Nanobody substitutions against an Aha1-like domain from Chitinophaga

A helical tryptophan on the target lies against both a phenylalanine and an arginine from the nanobody's CDR3, in a site that combines hydrophobic surface with acidic loops. The target is the Activator of Hsp90 ATPase homologue 1/2-like C-terminal domain-containing protein from Chitinophaga, and the binder is a 112-residue VHH. All structures and binding effects described here are computed, and none is measured.

Target sequence: MRKLFIEKAIIIDAHISDVWKVLTDPQLNKQWIQEWWPELETLEADWRPGGHVVWKLKDGQTGADGKVTIADPYTMLSFSFRINEPNTSKQEIITYKLEERDNHTYLLVTVGDYGDTPEHELCYPGAVESWDLSLPKIKALSEK

Starting nanobody: EVQLVESGGGLVQAGGSLRLSCVASGITFGFIRQAWYRQPPGNERDWVATITSSGTSYADSVKGRFTVSRDNAKNTLYLQMNSLEPEDTATYYCWDFSYRIWGQGTLVTVSS

In silico complex, binder last:
């Protein structure tokens, strides 16, 4: 199998705690997730190692679920994203790394592995586009 | 390469009907969650209808008038639109959640 990861970085003109809040607060993260997933109602998450992460949809169904593996406040957050669909086991690990740089916040988003199966690899281009839509919104929300 | 291609749009009088199709290619259609969206002129995309393995759901503005369905053997998603109103004028897009892919759209114009 070949490794296939999304790896995108942005510089945000905001304090690291504001960026962390935009990533983790359900009233804020809903806004940038909805850029690619308009059906999202809320992200219910327990942001501690071993905590559950659930993407709830407007029709009352669970769209995806996952578990937190790393939650190091203001530094690193890593959790799984598994589509809640029958007959699929596709799962990505989403990792946020934050670093303060000269009065800015550096945010690195890593998502994958999309290369574990040929079927999963077909999801990679759409996932890249979804992060291209979300990252500018994360920046804008953080800088308010 | 995965593609979604919409068709069936056009000009129709208020009160009329249209059936939109969205054909998938480049994949084995094992679609679990698919949706129709629309973008009225000068506005953002709005959700219209969703179909899953467990059922369908609709935006309030189209309930009772629109029906989403699919034929997995033909890799095709459908939107039956009845009792069309001028407010339904938009470019209609299909969306596949699993692949996070949009079609290119088909224009529906409803005249009064």
């Amino acid at each position: 199998m070949r490794k296939l990861f999304i790896e995108k970085a942005i510089i945000i003109d905001a304090h690291i705690s504001d960026v962390w809040k935009v990533l983790t607060d359900p009233q804020l993260n809903k806004q940038w997730i909805q850029e690619w997933w308009p059906e999202l109602e809320t992200l219910e998450a327990d942001w501690r190692p071993g905590g559950h992460v659930v993407w709830k949809l407007k029709d009352g169904q669970t769209g995806a679920d996952g578990k937190v593996t790393i939650a190091d406040p203001y530094t690193m957050l890593s959790f799984s994203f598994r589509i809640n669909e029958p007959n699929t086991s596709k799962q990505e690990i989403i990792t946020y790394k934050l670093e303060e740089r000269d009065n800015h916040t550096y945010l690195l988003v890593t998502v994958g592995d999309y290369g574990d199966t040929p079927e999963h690899e077909l999801c990679y281009p759409g996932a890249v586009e979804s992060w291209d839509l979300s990252l500018p919104k994360i920046k804008a929300l953080s800088e308010k | 390469e995965v593609q979604l291609v919409e068709s069936g749009g056009g000009l129709v009088q208020a009160g009329g009907s249209l059936r939109l199709s969205c054909v998938a290619s480049g994949i084995t259609f094992g679609f679990i969650r698919q949706a129709w969206y629309r973008q009225p002129p000068g506005n953002e995309r709005d959700w219209v209808a969703t179909i899953t393995s467990s059922g369908t759901s609709y935006a309030d503005s189209v309930k009772g008038r629109f029906t989403v369905s699919r034929d997995n053997a033909k890799n095709t998603l459908y939107l039956q639109m009845n009792s069309l109103e001028p407010e339904d004028t938009a470019t209609y897009y299909c969306w596949d959640f699993s692949y996070r892919i949009w079609g290119q759209g088909t224009l529906v114009t409803v005249s009064s």

Numbering runs sequentially along each chain, without an antibody scheme. The tryptophan is target W36, and its binder partners are F97 and R100. Between them, binder S98 hydrogen-bonds to target E85, and Y99 rests against a target helix. CDR1 and CDR2 face the target loops carrying E39, D59 and Q61. Each mutant is compared with the parent, meaning the best design so far, and all substitutions are in the binder.

1. Y99N replaces the CDR3 tyrosine that rests against target L122 and C123. Predicted binding is reduced. The mutant cannot be placed reliably on the target, so its contacts are unknown. A short, polar amide probably covers this hydrophobic stretch of helix less well than an aromatic ring.

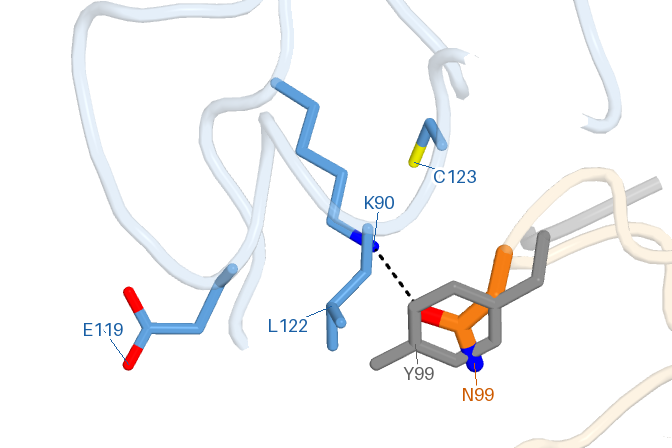
Y99N near target K90, E119, L122 and C123, with the old side chain in gray, the new one in orange and target residues in blue. Here and below, any dashes link polar atoms that lie close in one sampled model; only those that persist from model to model count as bonds in the text.

2. R33L changes the CDR1 arginine that forms salt bridges with target E39 and D59, hydrogen-bonds to Q61 and lies along L57. The mutant comes out far behind in the prediction, with no dependable binding geometry. Leucine is hydrophobic enough to suit L57, but it has neither the charge nor the hydrogen-bond donors that the surrounding loops appear to need.

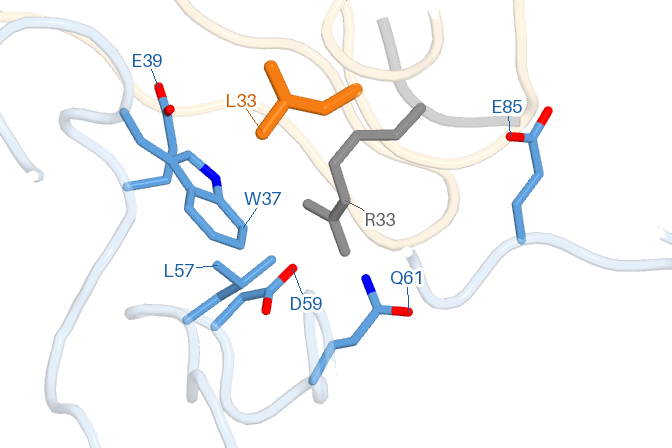
R33L with target W37, E39, L57, D59, Q61 and E85.

3. R100D puts aspartate in place of the CDR3 arginine that contacts target W36, G126 and A127 and hydrogen-bonds to S130. Predicted affinity is much lower, and the arrangement of the complex is uncertain. The substitution both shortens the side chain and reverses its charge, and either could spoil the fit beside the tryptophan ring.

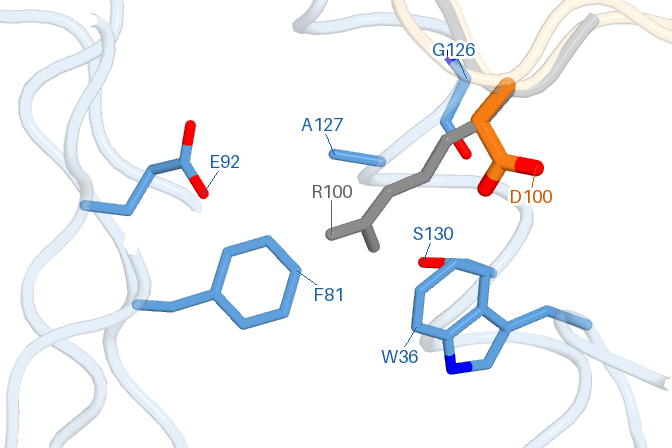
R100D laid onto the parent's pose, with target W36, F81, E92, G126, A127 and S130.

4. I32V trims a carbon from the CDR1 isoleucine that touches target E85. Predicted binding is essentially unchanged. Valine still reaches E85, which suggests that the extra carbon contributes little. The parent keeps isoleucine.

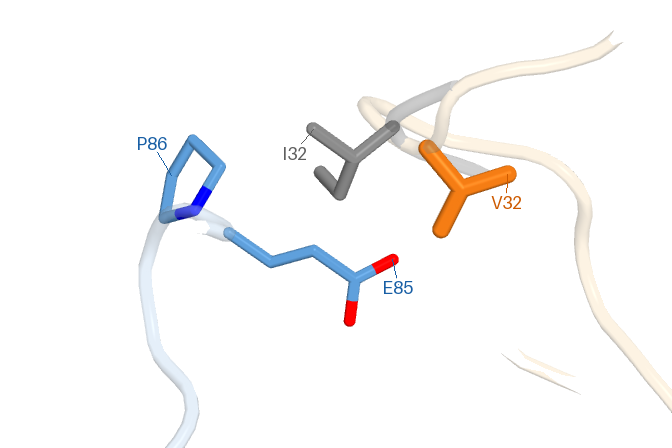
I32V beside target E85 and P86.

5. T50I exchanges the CDR2 threonine, a hydrogen-bond partner of target E39, for isoleucine. The substitution is predicted to be harmful, and no trustworthy placement emerges. Isoleucine retains the branched shape but lacks the hydroxyl, so the likely cost is a lost hydrogen bond and a nonpolar group next to a carboxylate.

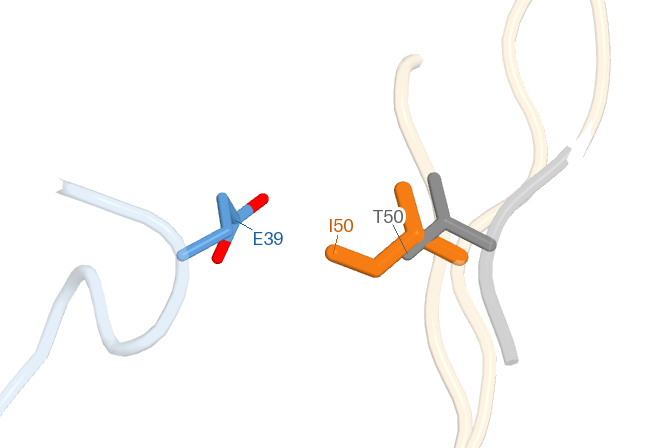
T50I beside target E39.

6. F29Y adds a hydroxyl to a CDR1 phenylalanine that has no consistent contact with the target. Predicted binding is improved, and this mutant becomes the parent. The tyrosine has no consistent partner either, so the contacts do not explain the gain. An effect on the shape of CDR1 is one possibility.

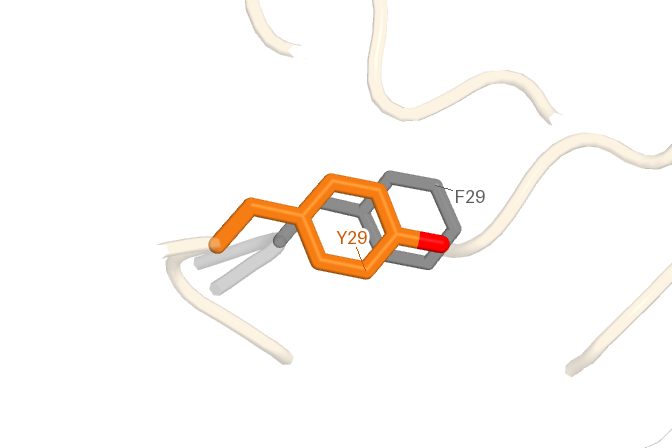
F29Y, with no target residue near enough to be drawn.

7. R100H puts histidine where arginine meets target W36, G126 and A127 and bonds to S130. Against the new parent, predicted binding is sharply reduced. The model settles on no clear complex. Histidine can form hydrogen bonds, but it is shorter and mostly neutral, so it may lack the reach or charge that suits this spot.

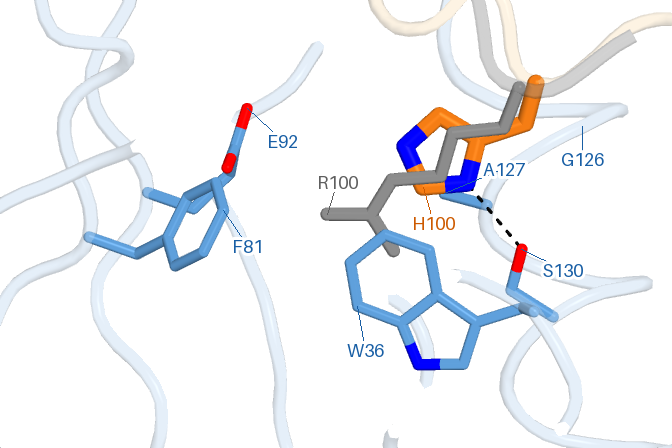
R100H among target W36, F81, E92, G126, A127 and S130.

8. R100L offers a purely hydrophobic side chain to the same target residues, W36, G126, A127 and S130. This is predicted to be very harmful. The placement is too uncertain for contacts to be read. Leucine cannot make the side-chain hydrogen bond to S130, and its nonpolar bulk apparently does not compensate.

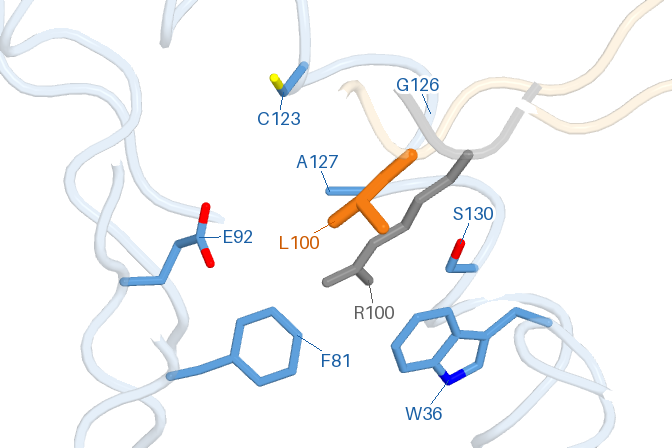
R100L with target W36, F81, E92, C123, G126, A127 and S130.

9. R100P swaps that arginine, which spans target W36, G126, A127 and S130, for proline. The mutant comes out behind in the prediction, though by less than the earlier replacements here. Proline touches W36, G126 and S130, without the hydrogen bond or the A127 contact. Elsewhere, binder S57 gains a hydrogen bond to target D59, and binder R33 leaves target L57. A shift of the whole binder may partly offset the missing arginine.

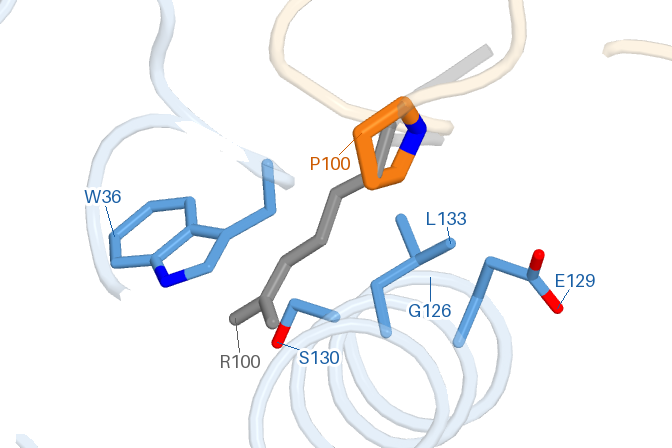
R100P with the parent laid onto the mutant's pose, showing target W36, G126, E129, S130 and L133.

10. Y99V substitutes valine for the tyrosine covering target L122 and C123. Predicted affinity is far lower, and no reliable bound structure is found. Since polar asparagine and nonpolar valine both fall short, the size and flat face of the ring probably matter more than hydrophobicity alone.

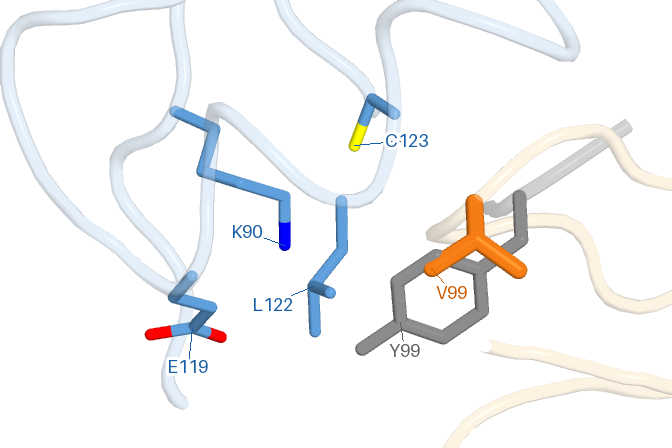
Y99V near target K90, E119, L122 and C123.

11. F31S removes a CDR1 ring that only grazes target E85 and P86. Predicted binding is reduced. Serine makes no lasting contact with the target. Binder S57 gains a hydrogen bond to target D59, but binder R33 loses its contact with target L57, and binder R100 its hydrogen bond to target S130. The phenylalanine may therefore help to position the binding loops despite touching so little itself.

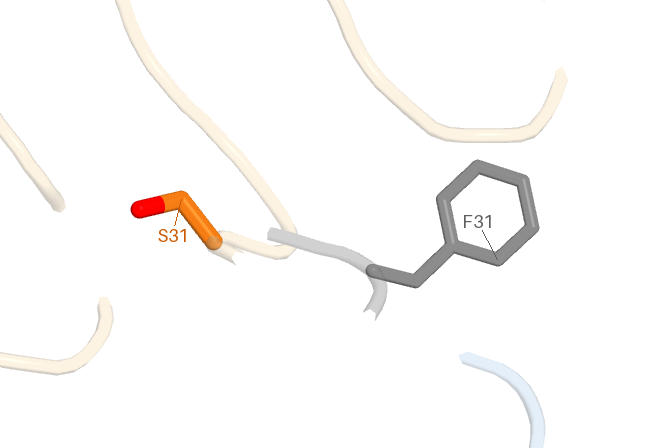
F31S with the parent laid onto the mutant's pose and no target residue close enough to show.

12. F97L changes the CDR3 phenylalanine nestled against target W36, W37 and I83 to leucine. The mutant comes out ahead in the prediction, and F97L joins F29Y in the parent. Leucine keeps W37 and I83. Its contact with W36 seems marginal, absent in this comparison but present in other views of the design. A smaller, more flexible hydrophobic group may fit more easily beside the bulky tryptophans.

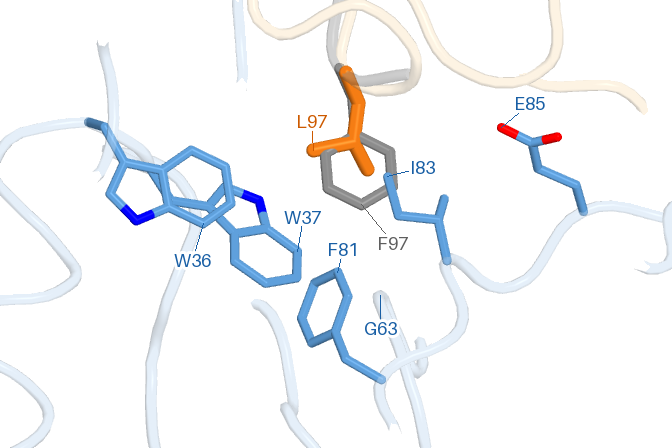
F97L among target W36, W37, G63, F81, I83 and E85.

13. I32R places arginine at the CDR1 position where isoleucine touches target E85. Predicted affinity is higher, so the parent now carries F29Y/I32R/F97L. The arginine only brushes E85, and no salt bridge is seen. Longer-range attraction to the acidic surface or better solvation could contribute, and either would fit the indifference to valine, but the contacts leave the cause open.

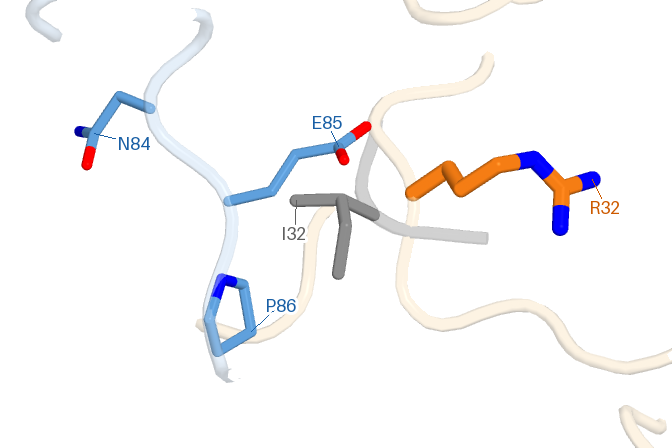
I32R beside target N84, E85 and P86.

14. S53G deletes the side chain of a CDR2 serine that, in the current parent, sits against target P86. The substitution is predicted to be harmless, with no clear benefit, and is not kept. Glycine has no persistent target contact, which implies that the touch on P86 is worth little.

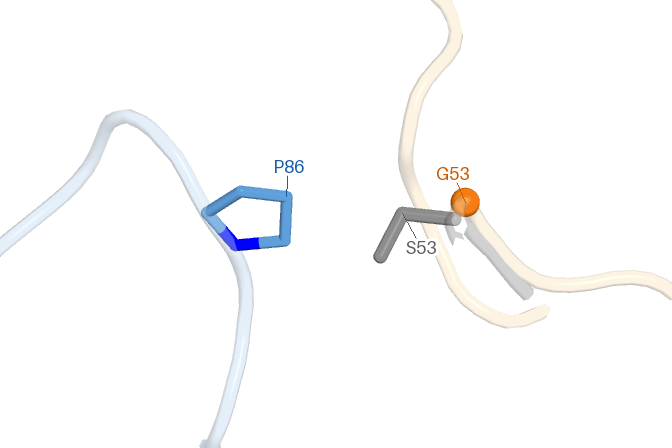
S53G beside target P86.

15. R100M puts methionine in place of the arginine that lies against target W36, G126 and A127 and bonds to S130. Predicted binding is greatly reduced. Methionine retains W36, G126 and A127 and adds target F81, but the hydrogen bond is gone. Binder Y29 picks up target E119, while packing is lost between binder R33 and target E39 and between binder L97 and target W36. As with the other replacements, the likely deficit is arginine's combination of length and a charged, hydrogen-bonding tip.

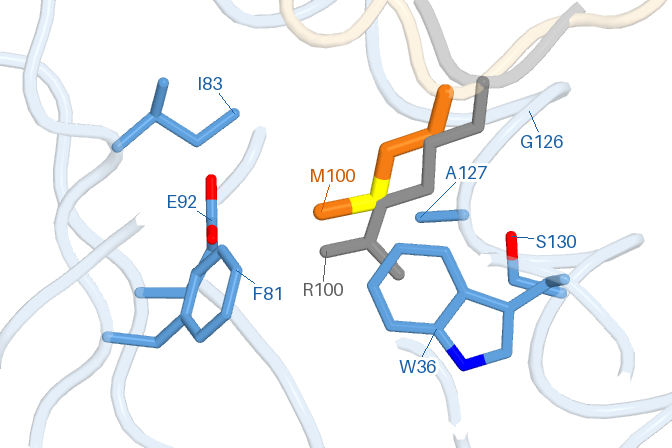
R100M with target W36, F81, I83, E92, G126, A127 and S130.

16. S53E introduces glutamate at the serine next to target P86. The mutant comes out about level in the prediction, and the parent stays as it is. Glutamate preserves the P86 contact. Taken with the glycine result, this suggests a permissive position at the edge of the interface.

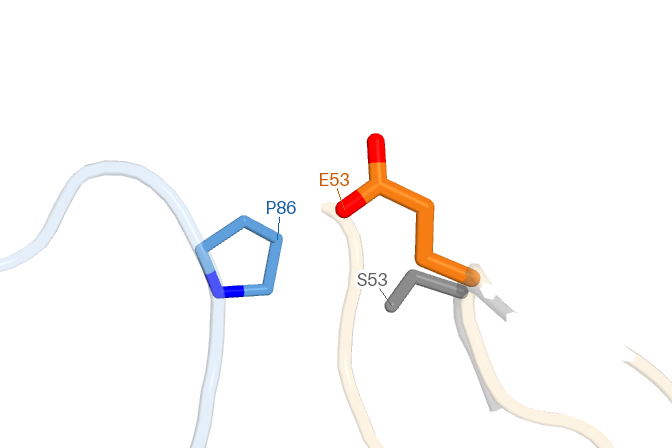
S53E beside target P86.

The best design overall is F29Y/I32R/F97L. Its predicted binding is much improved over the start, and its interface is modelled with confidence.

Final nanobody: EVQLVESGGGLVQAGGSLRLSCVASGITYGFRRQAWYRQPPGNERDWVATITSSGTSYADSVKGRFTVSRDNAKNTLYLQMNSLEPEDTATYYCWDLSYRIWGQGTLVTVSS

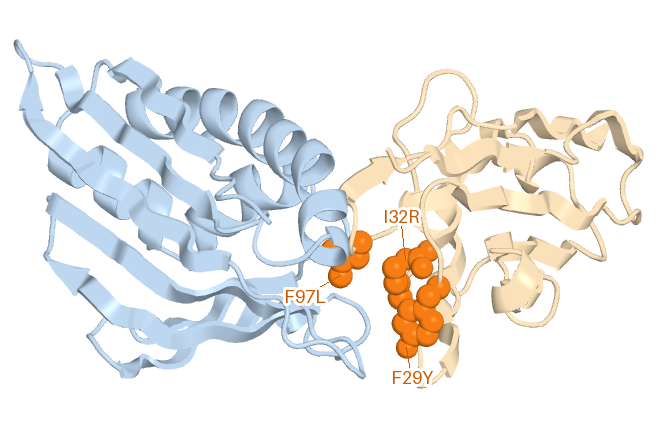
The whole final complex, with the target in pale blue, the binder in pale orange and the side chains changed by F29Y/I32R/F97L as orange spheres.

On this target, the predictions favor a binder anchored by two arginines and an aromatic ring. Binder R33 pairs with target E39 and D59 and hydrogen-bonds to Q61. Binder R100 lies against target W36, G126 and A127 and hydrogen-bonds to S130, and none of the replacements tried matches it. Binder Y99 covers target L122 and C123. Supporting contacts in the final model run from binder S98 to target E85, from V2 to target L122, and from Y37 and W102 to target P38, although no substitution tests them.

Around these anchors, the predictions prefer leucine to phenylalanine at binder position 97, against target W36, W37 and I83. In CDR1 they prefer tyrosine at 29 and arginine at 32, although neither makes a firm contact. Position 53 accepts serine, glycine or glutamate. The changes to avoid are replacing either anchoring arginine, even with a hydrophobic residue that fills the space, shrinking Y99 or F31, and trading the hydroxyl of T50 for a nonpolar group beside target E39.